The target is Homeodomain-only protein: MSAEPANGPTEDQVEILEYNFNKVNRHPDPTTLCLIAAEAGLSEEETQKWFKQRLAQWRRSEGLPSECRSVTD

The starting binder is this nanobody, numbered sequentially along its chain: EVQLVESGGGVVQPGGSLRLSCAASGFILRHIANYWYRQAAGIERELIASILANGITNYVDSVKGRFTISRDNSENTMYLQMNSLRAEDTGLYYCAAGSVLAAYRGSEEDLDYWGQGTLVTVSS

Modelled complex:
Amino acid sequence: MSAEPANGPTEDQVEILEYNFNKVNRHPDPTTLCLIAAEAGLSEEETQKWFKQRLAQWRRSEGLPSECRSVTD
Amino acid sequence: EVQLVESGGGVVQPGGSLRLSCAASGFILRHIANYWYRQAAGIERELIASILANGITNYVDSVKGRFTISRDNSENTMYLQMNSLRAEDTGLYYCAAGSVLAAYRGSEEDLDYWGQGTLVTVSS
């Protein structure tokens, strides 16, 4: 039996992280990341992972050209 | 529209108590850090208490043990219970909300929202 990793932020934690992503810093330095992690109740590692993934998502939504696809992708 | 509105200030004798309220609209208080500041005449506005999104509270030494910050998430309202008031507690009290960095850096630039202030006067 593997332990379920505690790896996903709850809905409430995501709202805390979203505020910080949108209003504070999309790529926080280590000190800022530590403070955000403590505020959200997450490890620094989990928080850094979330910000990395969220930044990639934001960059795609802002201008990645992905409209040229074949029908069968 | 985003607003913070303080209430509950007034005149009280030394040793007395007051409870300040800060009602928020346009955002959810528990998703960001919340703060009380005060400004006495001739002095720079100072942070006196904070409550983080996760509920952790902090106080400056001059109010610790006398003031209690709290939040009622169902009413989207923050409070400051002030007991054992002293003359030096007289001042204009502001609620504010924003980044946890405001407490860390002492910078009001990290705060997104401010109330207008409510006056507390401690005098005999």

All structures and binding outcomes here are computed predictions, and none has been measured.

## Trial 1: position 54

Problem: How does changing binder asparagine 54 to arginine affect recognition of the target?

Solution: Predicted recognition looks essentially the same, so the starting nanobody remains the working design. Both CDR2 residues hydrogen-bond to the target's Ala38 backbone and rest against its Glu39. Arginine also reaches target Gly41, without apparent benefit.

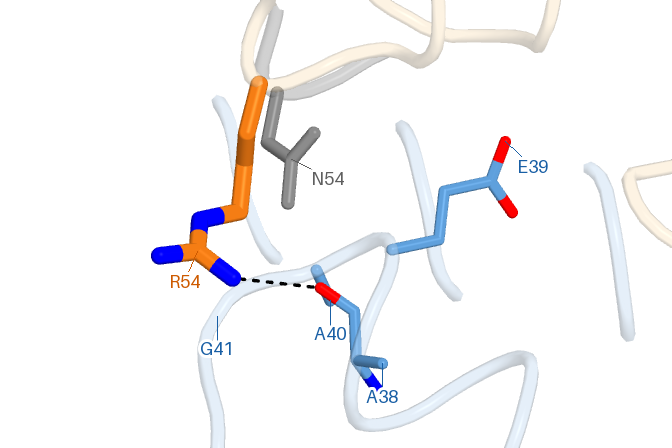
Asparagine 54 (gray) to arginine (orange), with target Ala38 through Gly41 in blue. Throughout, dashed lines are the polar contacts of just the one model drawn; the text counts only contacts that most of the models share.

## Trial 2: positions 31 and 100

Problem: Do histidine 31 to tyrosine and valine 100 to threonine compromise recognition?

Solution: Yes, predicted recognition suffers. His31 in CDR1 hydrogen-bonds to target Asp12, while Val100 in CDR3 meets target Leu35. Polar threonine may suit that leucine poorly, but the variant has no reliable pose and neither mutation is isolated.

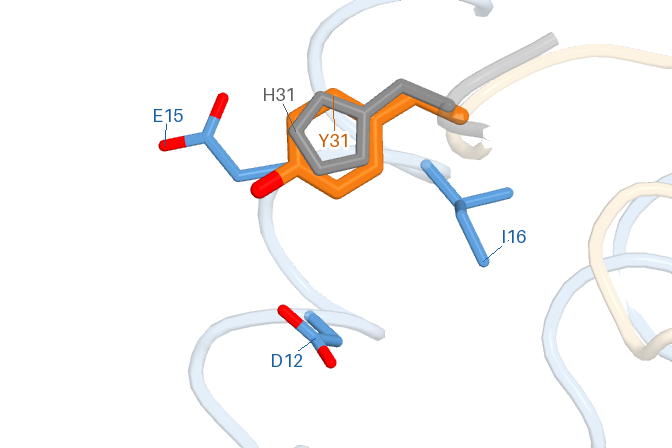
Histidine 31 to tyrosine, with target Asp12, Glu15 and Ile16.

## Trial 3: position 113

Problem: Does tyrosine 113 to proline strengthen or weaken the complex?

Solution: It weakens the modelled complex and leaves the pose uncertain. Tyr113 only grazes target Lys23, so the cost may come from proline constraining the CDR3 backbone.

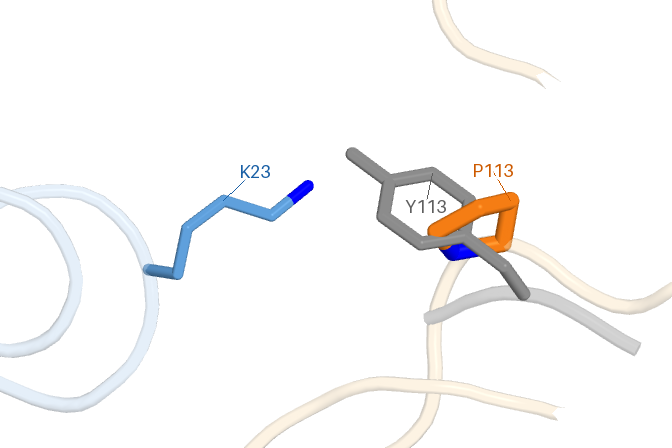
Tyrosine 113 to proline, with target Lys23.

## Trial 4: position 104

Problem: Is binding preserved in the tyrosine 104 to leucine variant?

Solution: No, predicted binding is reduced. Tyr104 in CDR3 lies against target Thr31 and Leu35. Leucine may cover this helical surface less well, though its placement is unresolved.

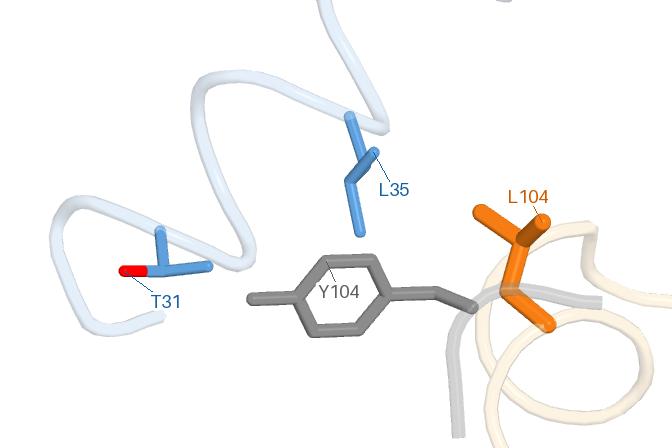
Tyrosine 104 to leucine, with target Thr31 and Leu35.

## Trial 5: positions 53 and 100

Problem: Alanine 53 to lysine with valine 100 to isoleucine: keep or toss?

Solution: Toss; predicted binding worsens sharply. Ala53 in CDR2 sits against target Ile16 and Glu39, and Val100 against target Leu35. Either larger side chain could crowd the interface, but no dependable pose shows how.

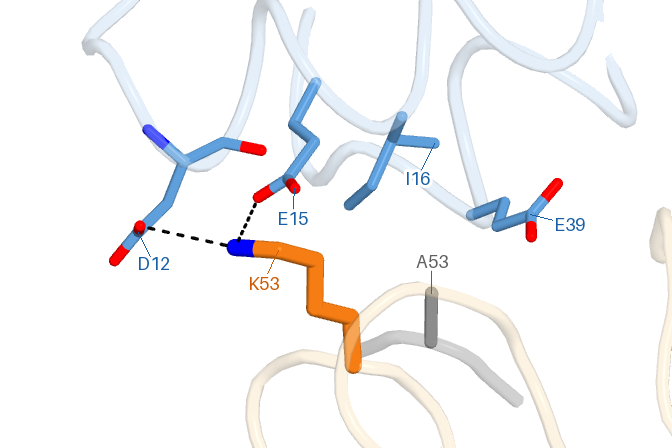
Alanine 53 to lysine, with target Ile16 and Glu39.

## Trial 6: position 53

Problem: Should I prioritize alanine 53 to glycine?

Solution: Yes, predicted binding rises greatly, and this becomes the working design. Glycine hardly contacts target Ile16 and Glu39, but binder Arg30 gains packing against target Asp12, binder Leu52 meets target Glu39, and binder Asp112 forms a salt bridge with target Lys23. Removing the methyl group may let the surfaces settle together.

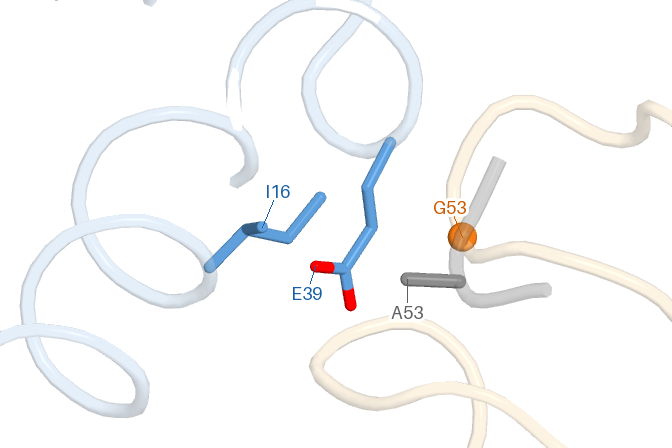
Alanine 53 to glycine, with target Ile16 and Glu39.

## Trial 7: positions 33 and 54

Problem: What do alanine 33 to serine and asparagine 54 to serine do to recognition?

Solution: Predicted recognition is about the same, and neither is kept. Both serines add hydrogen bonds to target Glu39. Losses elsewhere may offset these: binder Ser99 loses its bond to target Tyr19, and binder Tyr104 leaves target Thr31.

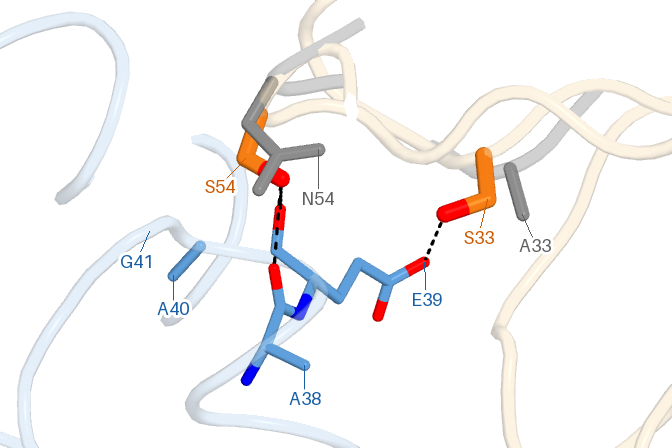
Alanine 33 and asparagine 54 to serine, with target Ala38 and Glu39.

## Trial 8: positions 100 and 101

Problem: Do valine 100 to isoleucine and leucine 101 to alanine compromise recognition?

Solution: Yes, severely, in the prediction. Ile100 retains contact with target Leu35 and Glu39, but Ala101 trades leucine's contacts with target Val24 and Thr32 for Leu35. Binder Asn54 and Ser99 also lose hydrogen bonds to target Ala38 and Tyr19, respectively. Either mutation could be shifting CDR3.

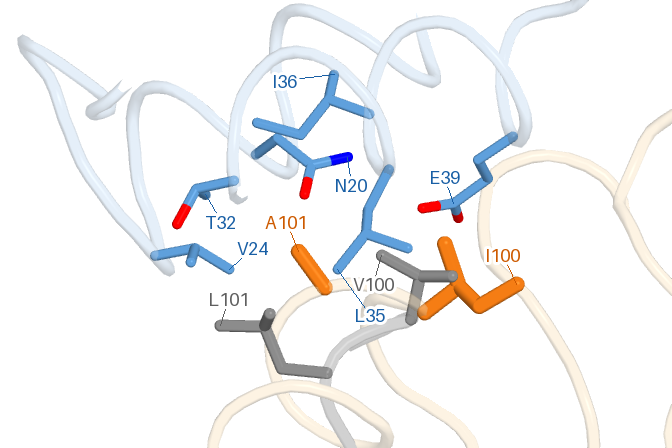
Valine 100 to isoleucine and leucine 101 to alanine, with target Val24, Thr32, Leu35 and Glu39.

## Trial 9: position 104

Problem: Does tyrosine 104 to arginine strengthen or weaken the complex?

Solution: It greatly weakens the predicted complex, and no clear pose emerges. A flexible, charged side chain probably substitutes poorly for the ring against target Thr31 and Leu35.

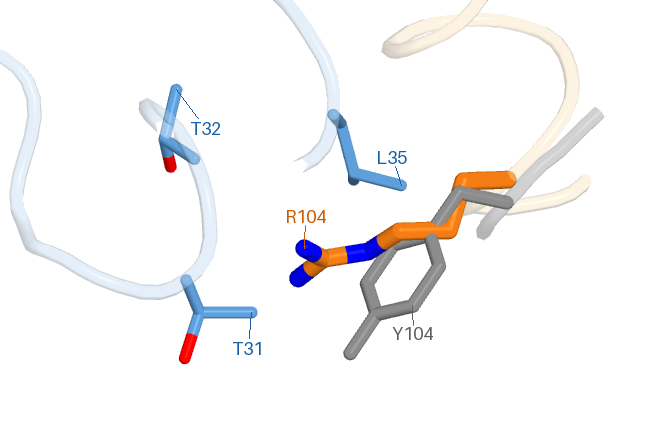
Tyrosine 104 to arginine, with target Thr31, Thr32 and Leu35.

## Trial 10: position 98

Problem: Is binding preserved with glycine 98 to serine?

Solution: No, computed binding drops steeply. Gly98 only brushes target Tyr19, and serine cannot be placed reliably, so contacts do not explain this. CDR3 may need glycine's small size or backbone freedom.

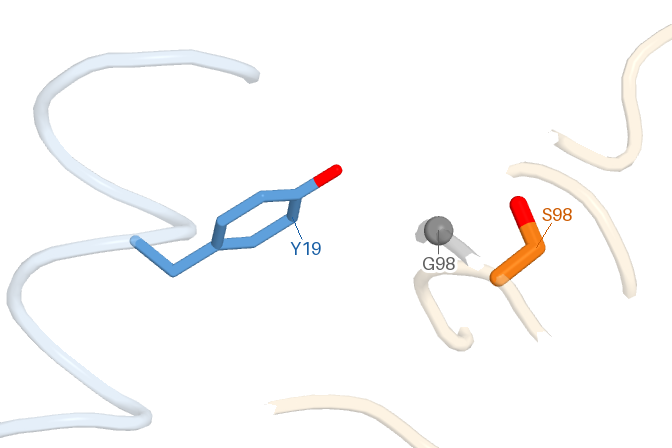
Glycine 98 to serine, with target Tyr19.

## Trial 11: positions 30 and 52

Problem: Arginine 30 to tyrosine with leucine 52 to threonine: keep or toss?

Solution: Toss; expected binding worsens. Tyr30 still touches target Asp12 but cannot form arginine's salt bridge, while Thr52 stays against target Glu39. The lost charge is a plausible cause, though threonine may contribute.

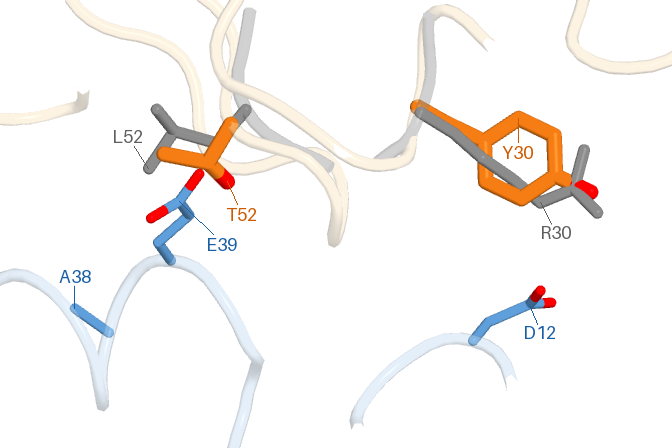
Arginine 30 to tyrosine and leucine 52 to threonine, with target Asp12, Ala38 and Glu39.

## Trial 12: position 31

Problem: Should I prioritize histidine 31 to aspartate?

Solution: No, predicted binding falls sharply, leaving no trustworthy pose. His31 hydrogen-bonds to target Asp12 and lies against target Glu15. Both acids would probably repel aspartate.

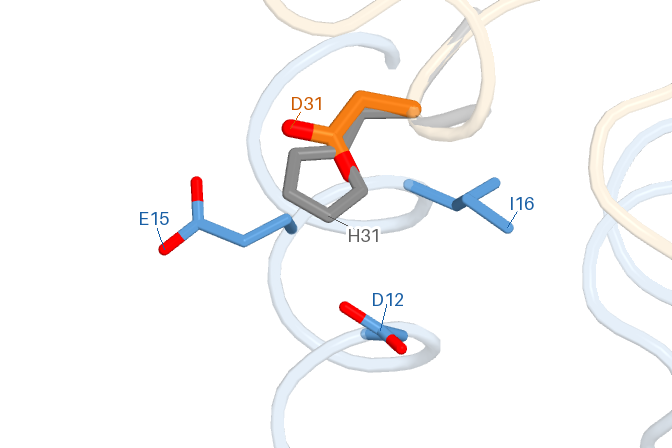
Histidine 31 to aspartate, overlaid on the working design's pose, with target Asp12, Glu15 and Ile16.

## Trial 13: positions 31 and 99

Problem: How do histidine 31 to arginine and serine 99 to isoleucine affect recognition?

Solution: Predicted recognition suffers badly. The hydrogen bonds from His31 to target Asp12 and from Ser99's backbone to target Tyr19 cannot be confirmed in the uncertain new pose. Arginine's charge suits an acidic patch, but either replacement may fit poorly.

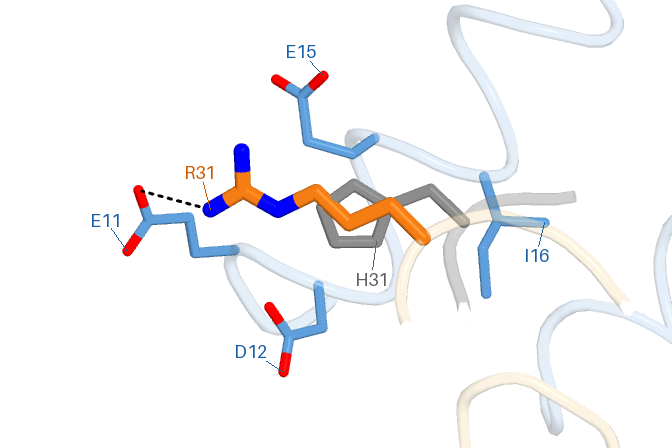
Histidine 31 to arginine, with target Glu11, Asp12 and Glu15.

## Trial 14: positions 52 and 111

Problem: Do leucine 52 to tryptophan and leucine 111 to isoleucine compromise recognition?

Solution: No, predicted recognition improves, and both join the working design. Trp52 covers target Ala38 as well as Glu39, although binder Asp112 loses its salt bridge to target Lys23. Position 111 makes no steady target contact before or after, so the broader ring is the likelier contributor, though it is not tested alone.

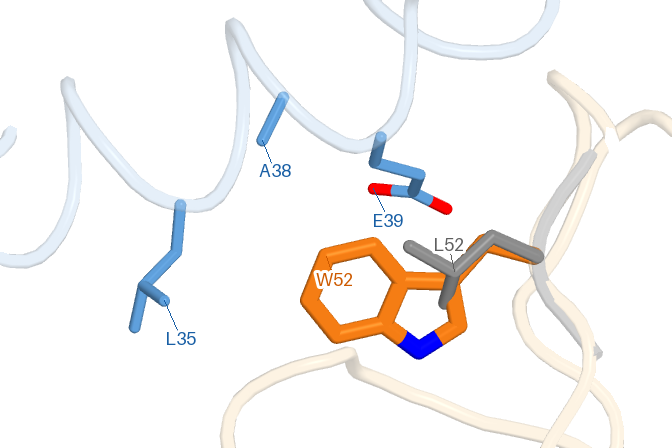
Leucine 52 to tryptophan, with target Leu35, Ala38 and Glu39.

## Trial 15: position 54

Problem: Does asparagine 54 to alanine strengthen or weaken the complex?

Solution: It strengthens the modelled complex and enters the working design. Alanine gives up the hydrogen bond to target Ala38 and packing against target Glu39, but keeps the backbone-to-backbone bond with Glu39. Binder Ile56 now meets Ala38, perhaps because the smaller side chain allows a closer fit.

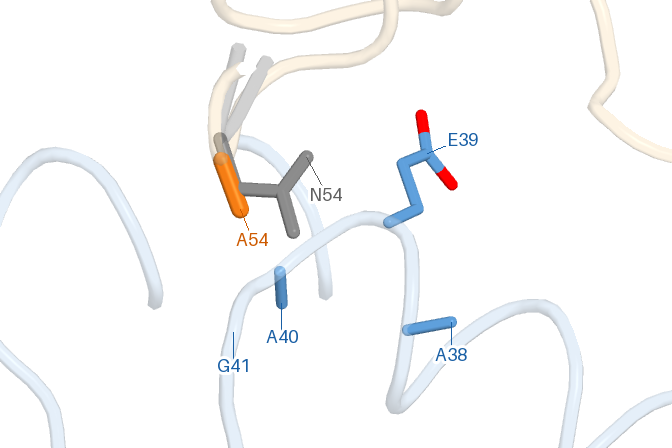
Asparagine 54 to alanine, with target Ala38 through Gly41.

## Trial 16: positions 31 and 53

Problem: Is binding preserved with histidine 31 to tyrosine and glycine 53 to leucine?

Solution: No, predicted binding is greatly reduced. Tyr31 keeps histidine's contacts, while Leu53 adds packing against target Asp12, Gln13 and Ile16 and a backbone bond with target Glu39. These contacts do not explain the loss. Leucine may undo the fit glycine allows, but Tyr31 also appears in trial 2's decline.

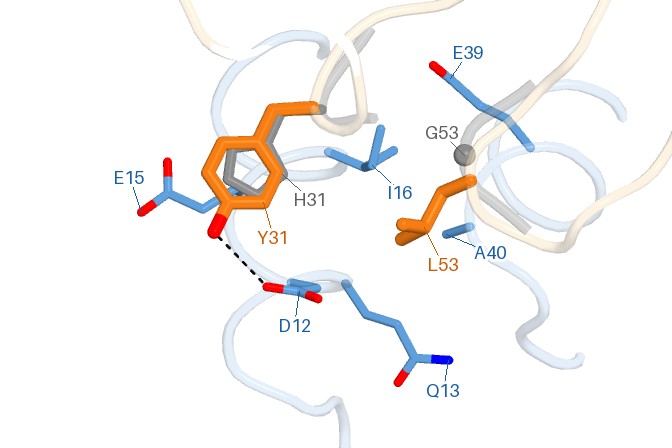
Histidine 31 to tyrosine and glycine 53 to leucine, with target Asp12, Gln13, Ile16 and Glu39.

## Trial 17: positions 33 and 104

Problem: Alanine 33 to glycine with tyrosine 104 to valine: keep or toss?

Solution: Toss; computed binding worsens. Binder positions 33 and 54 lose their backbone hydrogen bonds to target Glu39, and Val104 reaches target Leu35 but no longer Thr31. A looser CDR1, thinner CDR3 packing or both could be responsible.

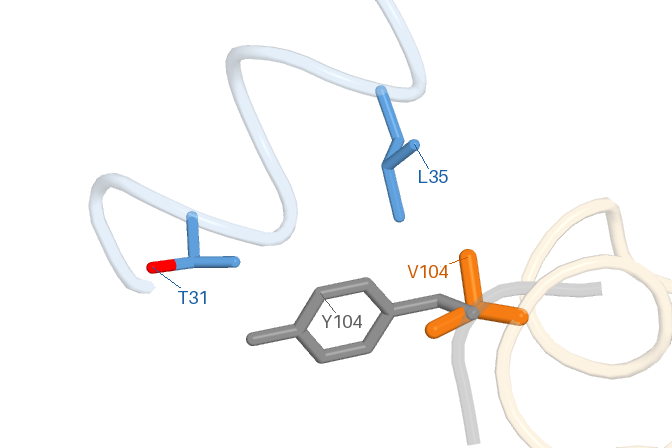
Tyrosine 104 to valine, with target Thr31 and Leu35.

## Trial 18: positions 31 and 100

Problem: Should I prioritize histidine 31 to methionine with valine 100 to histidine?

Solution: No, expected binding falls steeply, and the pose is unresolved. Methionine is unlikely to replace His31's hydrogen bond to target Asp12, and His100 may be too bulky or polar beside target Leu35.

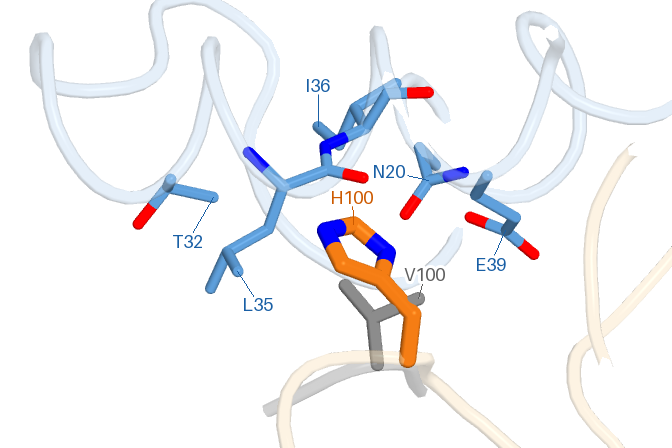
Valine 100 to histidine, overlaid on the working design's pose, with target Leu35, Ile36 and Glu39.

## Trial 19: positions 99 and 104

Problem: What do serine 99 to arginine and tyrosine 104 to phenylalanine do to recognition?

Solution: Predicted recognition suffers greatly. Arginine may disturb Ser99's backbone bond to target Tyr19, while phenylalanine removes the hydroxyl from the ring beside target Thr31 and Leu35. With two mutations and no reliable pose, the cause stays open.

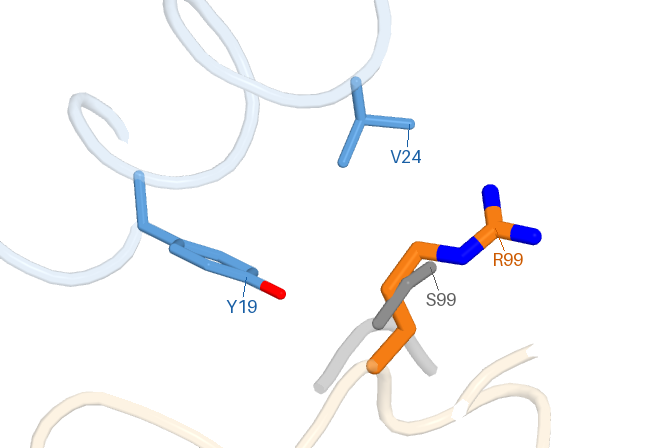
Serine 99 to arginine, with target Tyr19 and Val24.

## What this target wants

The best design comes from trial 15 and is predicted to bind far better than the start. It carries alanine 53 to glycine, leucine 52 to tryptophan, leucine 111 to isoleucine and asparagine 54 to alanine.

Final sequence: EVQLVESGGGVVQPGGSLRLSCAASGFILRHIANYWYRQAAGIERELIASIWGAGITNYVDSVKGRFTISRDNSENTMYLQMNSLRAEDTGLYYCAAGSVLAAYRGSEEDIDYWGQGTLVTVSS

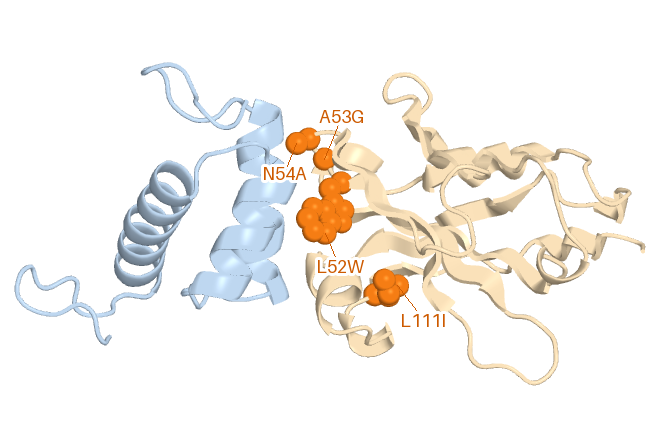
The final complex, with the target pale blue, the binder pale orange and the mutated side chains as orange spheres.

The predictions favor a CDR2 with a broad ring followed by two small residues: Trp52, Gly53 and Ala54. Together with Ile56 and the backbone of Ala33, this stretch faces target Ala38 and Glu39. In CDR1, they favor positive Arg30 and hydrogen-bonding His31 against the acidic patch around target Asp12.

Binder Ile32, Ser99 and Asp112 hold target Tyr19 through packing and hydrogen bonds. Around target Leu35, the predictions favor compact, nonpolar Val100 and aromatic Tyr104, with Leu101 retained alongside.

They disfavor an acid at binder position 31, leucine or arginine at 104, serine at 98 and proline at 113. Bulk at 53 also looks risky, although lysine and leucine appear there only in paired mutations. Added contacts alone do not ensure better predicted binding, and trimming a side chain can help when it lets its neighbours reach the target.